Fitting a two-helix minibinder to an acidic, loop-rich surface

The site on this Streptomyces tRNA adenosine deaminase-associated protein poses an awkward chemical problem. Much of it is loop, rich in aspartate, glycine and proline, so a binder faces carboxylates and exposed backbone with only a few leucines among them. Polar groups that give up their water need new partners, and nonpolar surfaces need a close fit.

The target sequence, which may be one domain of the protein, is: MYFAAMLARTEDGWEASDTELDNVETLSDIADLARDNAVDDDTVLVLIEQEDTWFGIVRVDGEDDPRVYVSNAALAARSSYGAMLVDELTGRDEEGGEELGLPDLDGTEDGEPETEEDGDDTAAAEAAPFGPLGDDGLLTDLGVSGKELQSLNGDALGEIADVLGCTEVLEAVR

The starting design, a 69-residue minibinder, is: SERRRLEKRLRYNRSSKESQLANVRDQIAAAGEDEEERRRLRAWEEFLQRYFSVQIRKVELKLRELAAQ

Here is the predicted structure of the unmutated complex.
């Protein structure tokens, strides 16, 4: 179960709306949705939170490229919307642009290092590191430094809303 | 313009690289004798270095392509 909302910047503060990401497949879809909700082409923050495990922020400023942050890449990657964000952050959705396949297709196709990791499913589950990923500075001009953003736990969205001055507006759509 | 957007992306990636590597290094120092935590954090640090190197290189290459037009 996840929560998603948009905060659109206005002259007097922020307007919040809940949002459904049912038809979203890519970051571009989120950016388009955010731009449709922008006021005068100003900033929109798309907030995504998955059941106390991770949160994500997509910031869209007019026609600029979206800026993305996830609080824990390993946890986000295990959910549908988080996986989409992590794929964008790691560039997997753009691999089709590289024609060069990896040279290893060539000489050691055996991935053989025969290094089958057979022991420990914990090691396999931990192959993706636990930690934040992305643009931790995306709220700095709004009063949340990258260090503060990386330290949030518990009710991260509530703390962000408090700094932005929009707690009541955000709580109305939660 | 595309050039301006790429220059912003490059700036943001460089800033985030510095910030996040500093933070993970602080956490490694704070972990003390917890060897499992230190191992996890060092793996995370190595991932971040590779991650940002790739992201920054991608943008640098796109900017180089634009300059060649």
């Amino acid at each position: 179960m996840y929560f998603a909302a948009m905060l659109a910047r206005t002259e007097d503060g922020w307007e919040a709306s809940d949002t459904e990401l049912d038809n979203v497949e890519t970051l571009s879809d989120i950016a388009d949705l955010a731009r449709d909700n922008a006021v005068d082409d100003d900033t929109v923050l798309v907030l995504i939170e998955q059941e106390d495990t991770w949160f994500g922020i997509v910031r869209v400023d007019g026609e600029d490229d979206p800026r993305v942050y996830v609080s824990n890449a390993a946890l986000a990657a295990r959910s549908s919307y988080g996986a989409m964000l992590v794929d964008e952050l790691t560039g997997r959705d753009e691999e089709g642009g590289e024609e060069l396949g990896l040279p290893d297709l060539d000489g050691t196709e055996d991935g053989e290092p025969e290094t089958e990791e057979d022991g420990d499913d914990t090691a396999a589950a931990e192959a993706a590191p636990f930690g934040p990923l992305g643009d931790d500075g995306l709220l700095t001009d709004l009063g949340v430094s990258g260090k503060e953003l990386q330290s949030l736990n518990g009710d991260a969205l509530g703390e962000i809303a408090d700094v932005l001055g929009c707690t009541e507006v955000l709580e109305a759509v939660r | 313009s595309e050039r301006r957007r790429l220059e912003k992306r490059l700036r943001y990636n460089r800033s985030s690289k510095e910030s996040q590597l500093a933070n993970v290094r602080d956490q490694i120092a704070a972990a003390g004798e917890d060897e499992e935590e230190r191992r996890r954090l060092r793996a995370w640090e190595e991932f971040l270095q590779r991650y940002f190197s790739v992201q920054i290189r991608k943008v640098e290459l796109k900017l180089r392509e634009l300059a060649a037009q």

All structures and outcomes here are computed, and none has been confirmed by experiment.

At the outset, the binder's first helix runs along the acidic loops. Its Arg5, Lys8 and Arg9 pair with target Asp64 and Asp65, Tyr12 rests against target Arg67, and Ser16 and Ser19 hydrogen bond to target Asp136. The second helix lays Trp44, Phe47 and Tyr51 along the target loop from Pro129 to Leu133, with Tyr51 also reaching target Leu89. Each mutant is made from the working design, the best so far, and compared with it. Swaps always refer to the binder.

The first mutant combines N23F and F47Y, and computed binding goes up. On the first helix, Asn23 hydrogen bonds to target Gln150; the phenylalanine gives up that bond but still lies against the glutamine. On the second, Tyr47 keeps the old ring's contact with target Pro129 and loses the one with Leu133. Binder Gln20 also moves its hydrogen bond from the backbone of target Gly134 to that of Pro132. A broader nonpolar face at position 23 may be worth more than an exposed hydrogen bond, but the two swaps cannot be separated. Both are carried forward.

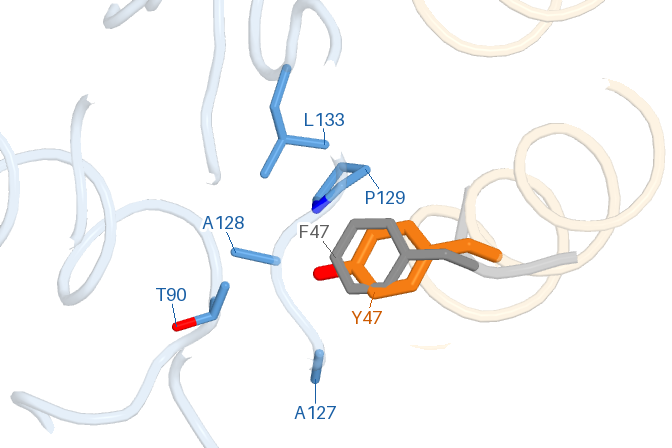
F47Y near target Pro129 and Leu133, with the old side chain in gray, the new one in orange and target residues in blue. The close-ups each come from a single predicted structure, whose polar contacts are dashed; only those that persist from model to model count as bonds in the text.

With Q20Y, V54K and L61K, predicted affinity rises. Binder Gln20 touches target Asp136 and bonds to the Pro132 backbone, whereas the tyrosine spreads across Pro132, Leu133, Gly134, Asp136 and Gln150 and bonds to the Gly134 backbone. A flat ring suits a glycine-containing loop, where it can approach the main chain closely. Binder Asp26 also gains a salt bridge to target Lys147. Positions 54 and 61 on the second helix make no lasting contact before or after, though lysines may complement the target's overall negative charge. The ring is the most visible explanation, without being isolated, and all three swaps join the working design.

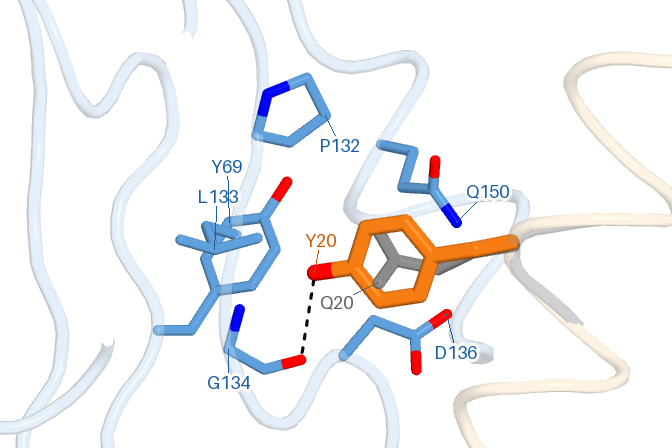
Q20Y among target Pro132, Leu133, Gly134, Asp136 and Gln150, with the old binder laid onto the new pose.

Pairing F23Q with Y47F gives a mutant that scores far below the working design. No reliable pose emerges, so only the old contacts can be read: binder Phe23 against target Lys147 and Gln150, and Tyr47 against target Pro129. Since the starting design accommodates Phe47, I suspect the loss of the ring at 23, though that design also has a polar residue there and the question stays open. Neither swap is kept.

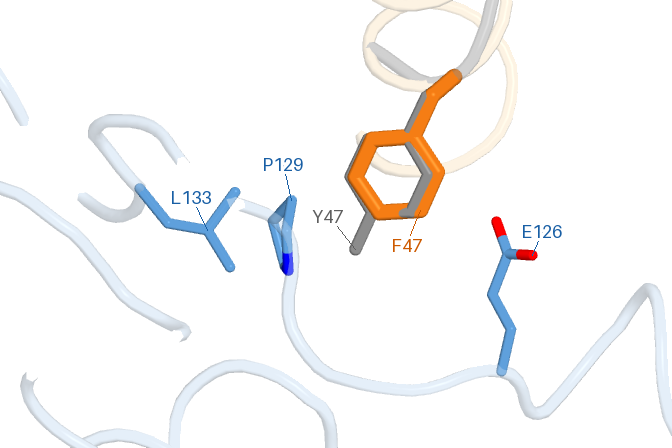
Y47F near target Glu126, Pro129 and Leu133, with the mutant laid onto the earlier design's pose.

Next come Y47M, K62N and E65Y, all on the second helix, and computed binding goes down. Methionine still reaches target Pro129, but the binder shifts on the surface. Asn62 loses the lysine's glancing contact with target Glu98, and position 65 stays clear of the target with either residue. A flexible chain may locate the proline less firmly than a ring does, although the other swaps could contribute. The working design stands.

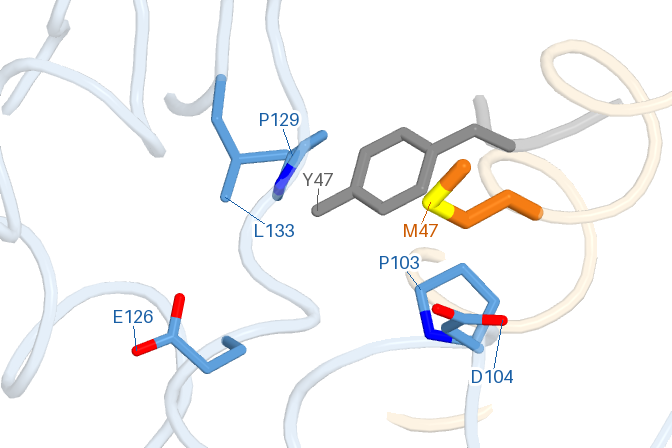
Y47M with target Pro103, Asp104, Glu126, Pro129 and Leu133.

W44Y, made alone, raises predicted affinity. Binder Trp44 covers target Pro129, Gly131 and Pro132; tyrosine covers the same stretch and adds a hydrogen bond to the Pro132 backbone. Proline offers a carbonyl but no amide hydrogen, so a ring tipped with a donor is a natural partner, and that probably explains the gain. Elsewhere, binder Phe23 picks up target Ser151, while the bridge from binder Asp26 to target Lys147 disappears. Tyr44 is carried forward.

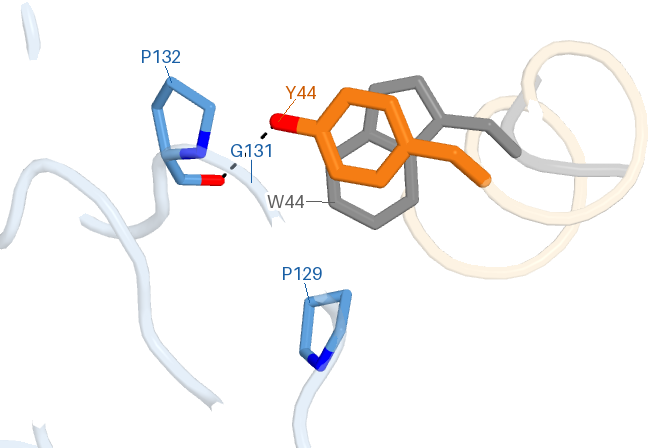
W44Y beside target Pro129, Gly131 and Pro132.

For S16Y, S19L and K62N together, computed binding drops sharply, and the complex can no longer be modelled with confidence. In the working design both binder serines hydrogen bond to target Asp136, while Lys62 has no persistent partner. Leucine cannot replace such a bond, and tyrosine carries its hydroxyl much farther from the helix. The likely trouble is a crowded carboxylate stripped of its donors. These swaps are set aside.

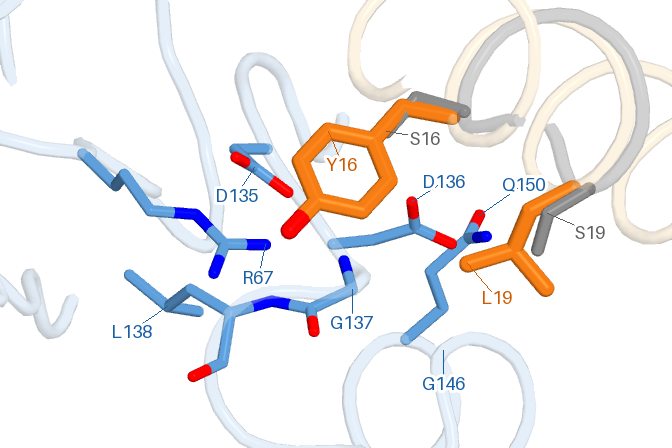
S16Y and S19L around target Asp135, Asp136 and Gly137, with the mutant laid onto the earlier design's pose.

K58G leaves predicted affinity essentially unchanged. Binder Lys58, on the second helix, lies against target Asp93, and glycine removes that contact. The salt bridge from binder Arg50 to target Glu126 goes too. Both interactions seem dispensable, perhaps because water competes well for charged groups. With nothing gained, Lys58 stays.

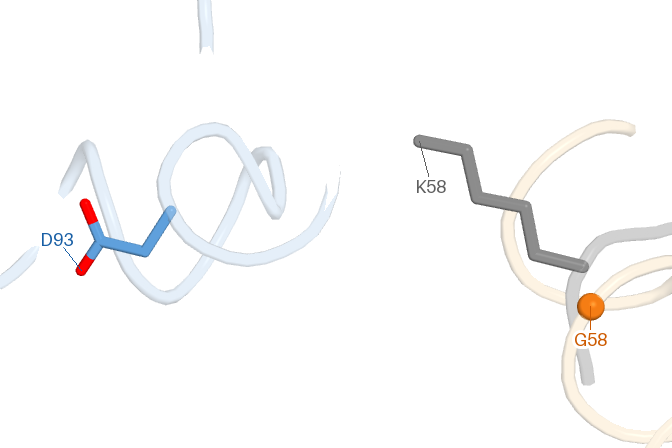
K58G beside target Asp93.

The K8R mutant scores about level with the working design. Near the start of the first helix, arginine makes the same salt bridge to target Asp64 as lysine does. Either positive group appears to serve, and the lysine is retained.

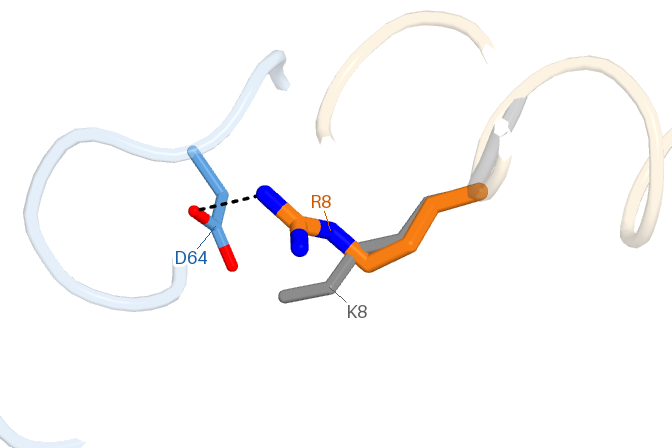
K8R beside target Asp64.

After Y20F, computed binding holds about steady. Removing the hydroxyl costs the hydrogen bonds to the backbone of target Leu133 and Gly134, but the ring keeps all its packing partners. Meanwhile binder Ser16 gains a bond to the target Asp136 backbone, and binder Tyr47 regains target Leu133. The ring therefore looks like the useful part of residue 20, though these adjustments may mask a small cost. The working design keeps Tyr20.

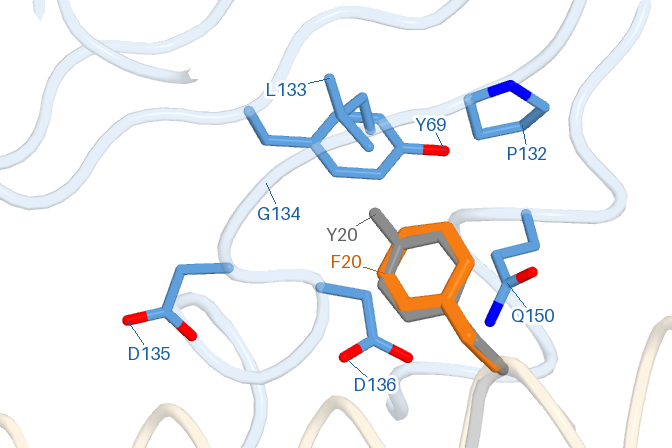
Y20F among target Pro132, Leu133, Gly134, Asp136 and Gln150.

With F52Q alone, predicted affinity falls. Binder Phe52, on the second helix, only grazes target Gly134, and glutamine makes no lasting contact. The wider changes are on the first helix: Tyr20 loses target Gln150, and Phe23 leaves target Lys147 and Ser151 for Pro132. I infer that Phe52 helps hold those rings in place, so that a residue with little direct contact still shapes the interface. It stays phenylalanine.

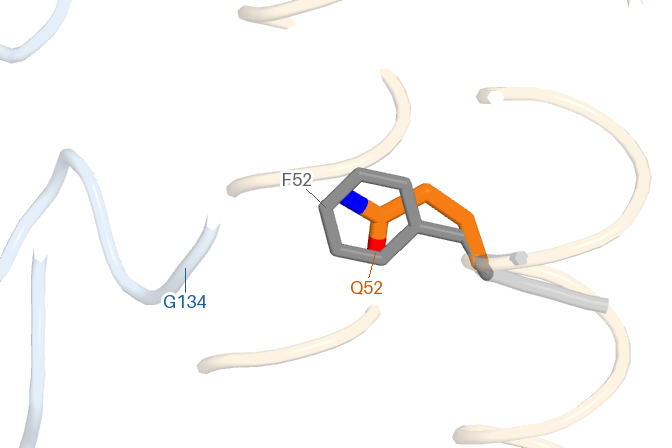
F52Q near target Gly134.

A mutant carrying S16A, Y47L and F52V scores well below the working design. The binder adopts a different pose, with Leu47 against target Ala73, Val86 and Thr90 instead of Pro129. Ala16 cannot hydrogen bond to target Asp136, and Val52 loses the light touch on target Gly134. The new leucine contacts look chemically reasonable, but they belong to a less favored arrangement. Any of the swaps could contribute, and none is kept.

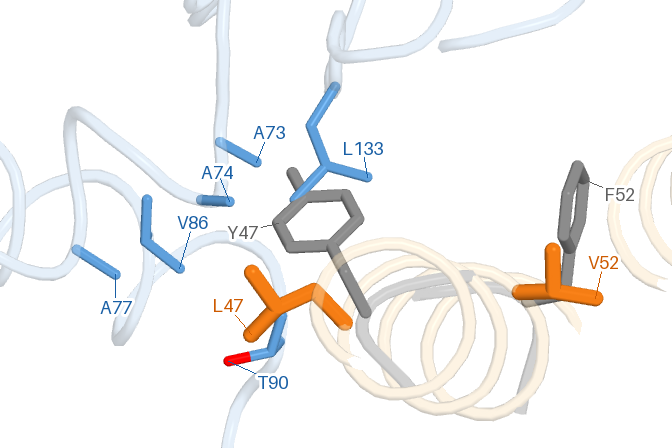
Y47L and F52V with target Ala73, Val86, Thr90 and Leu133, the old binder laid onto the new pose.

Y51W with F52W sends computed binding steeply down. Trp51 preserves the tyrosine's hydrogen bond to the target Leu89 backbone and its packing against Leu89 and Leu133, losing only Thr90. Trp52 settles against target Gly134, and binder Tyr47 adds target Leu133. These contacts do not explain so large a drop, though adjacent indoles might strain the fit. Both original residues remain.

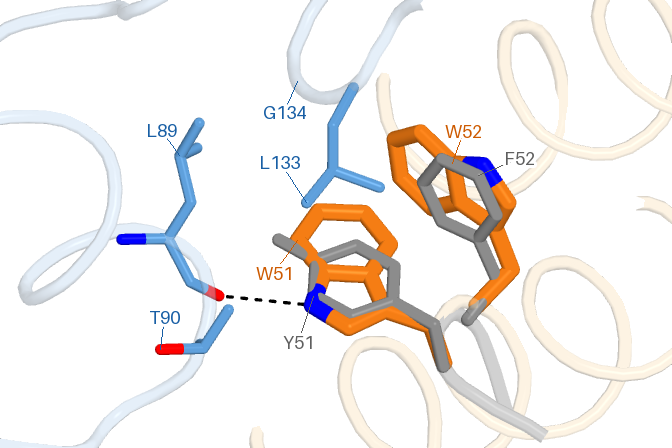
Y51W and F52W with target Leu89, Thr90, Leu133 and Gly134.

When Y44W is combined with K58Y, predicted affinity falls a long way, and no trustworthy pose is found. The first swap undoes the tyrosine that bonds to the target Pro132 backbone, and the second puts a ring where lysine meets target Asp93. Earlier designs accommodate Trp44, so the reversal alone seems insufficient. Position 58 can lose its side chain yet may have no room for a bulky one. The working design is unchanged.

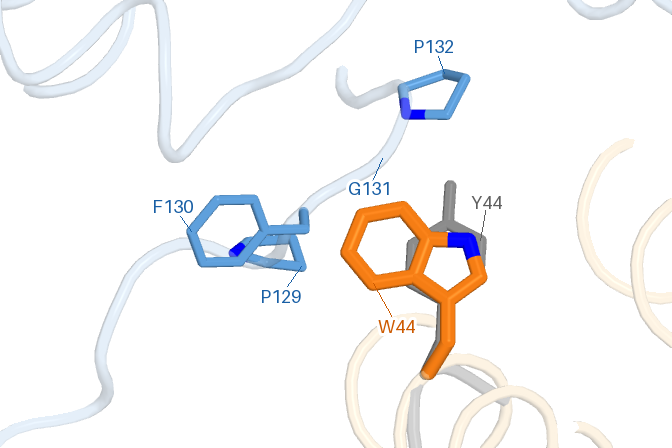
Y44W along target Pro129 to Pro132, with the mutant laid onto the earlier design's pose.

The R9F and K58R mutant scores below the working design. Phe9 loses the arginine's salt bridge to target Asp65 and finds nothing in return, while Arg58 trades contact with target Asp93 for a salt bridge to Glu94. Given how little removing Lys58 matters, the lost charge pair at position 9 is the likelier cause. Neither swap is adopted.

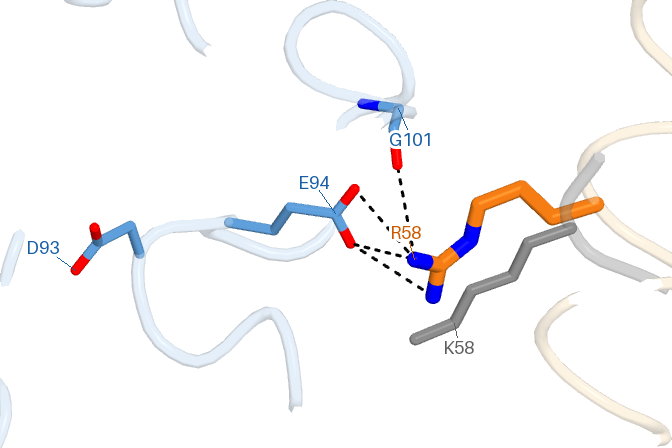
K58R with target Asp93, Glu94 and Gly101.

With R5A, S16A and S19D, computed binding goes down heavily. By now binder Arg5 only brushes target Glu63 and Asp65, and alanine loses even that. More telling, both serine bonds to target Asp136 vanish, and Asp19 sets a negative charge beside it. Binder Lys8 also loses target Asp64, and Phe23 loses target Lys147 and Ser151. Repulsion plausibly loosens the first helix, although the swaps are not tested separately. They are discarded.

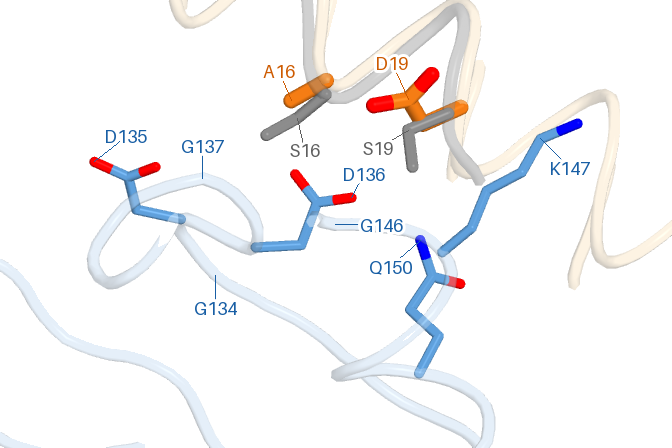
S19D and S16A near target Asp135, Asp136 and Gln150.

The best design overall is thus the one reached with W44Y, which also carries Q20Y, N23F, F47Y, V54K and L61K. Its modelled interface is confident, and its predicted affinity is far above that of the start.

Its sequence is: SERRRLEKRLRYNRSSKESYLAFVRDQIAAAGEDEEERRRLRAYEEYLQRYFSKQIRKVEKKLRELAAQ

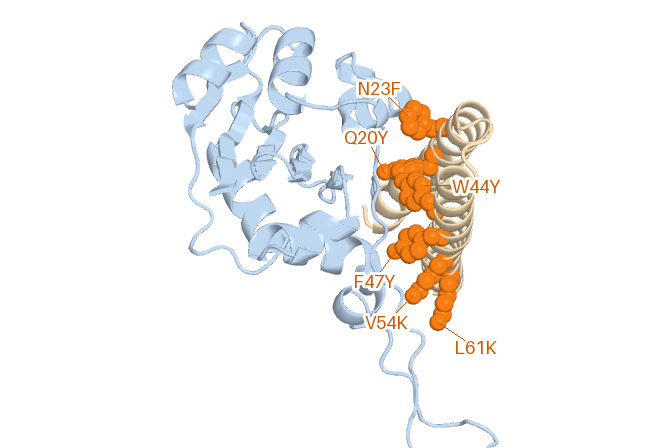
The final complex, with the target pale blue, the binder pale orange and side chains that differ from the start as orange spheres.

For this target, the predictions favor moderately sized aromatic rings along the loop from Pro129 to Gly134. Binder position 44 prefers tyrosine, which can bond to the backbone, while position 20 takes tyrosine or phenylalanine. Phe52 appears to play a supporting role. On evidence from combined swaps, the predictions also favor Phe23 against the target helix bearing Gln150, Tyr47 on target Pro129 and Tyr51 by target Leu89.

The acidic loops appear to want small hydrogen bond donors at binder positions 16 and 19, facing target Asp136, and positive side chains at 8 and 9, facing target Asp64 and Asp65. The changes to avoid, mostly judged in combination, are bulk or negative charge beside Asp136, nonaromatic replacements at 23, 47 and 52, paired tryptophans at 51 and 52, and possibly a ring at 58.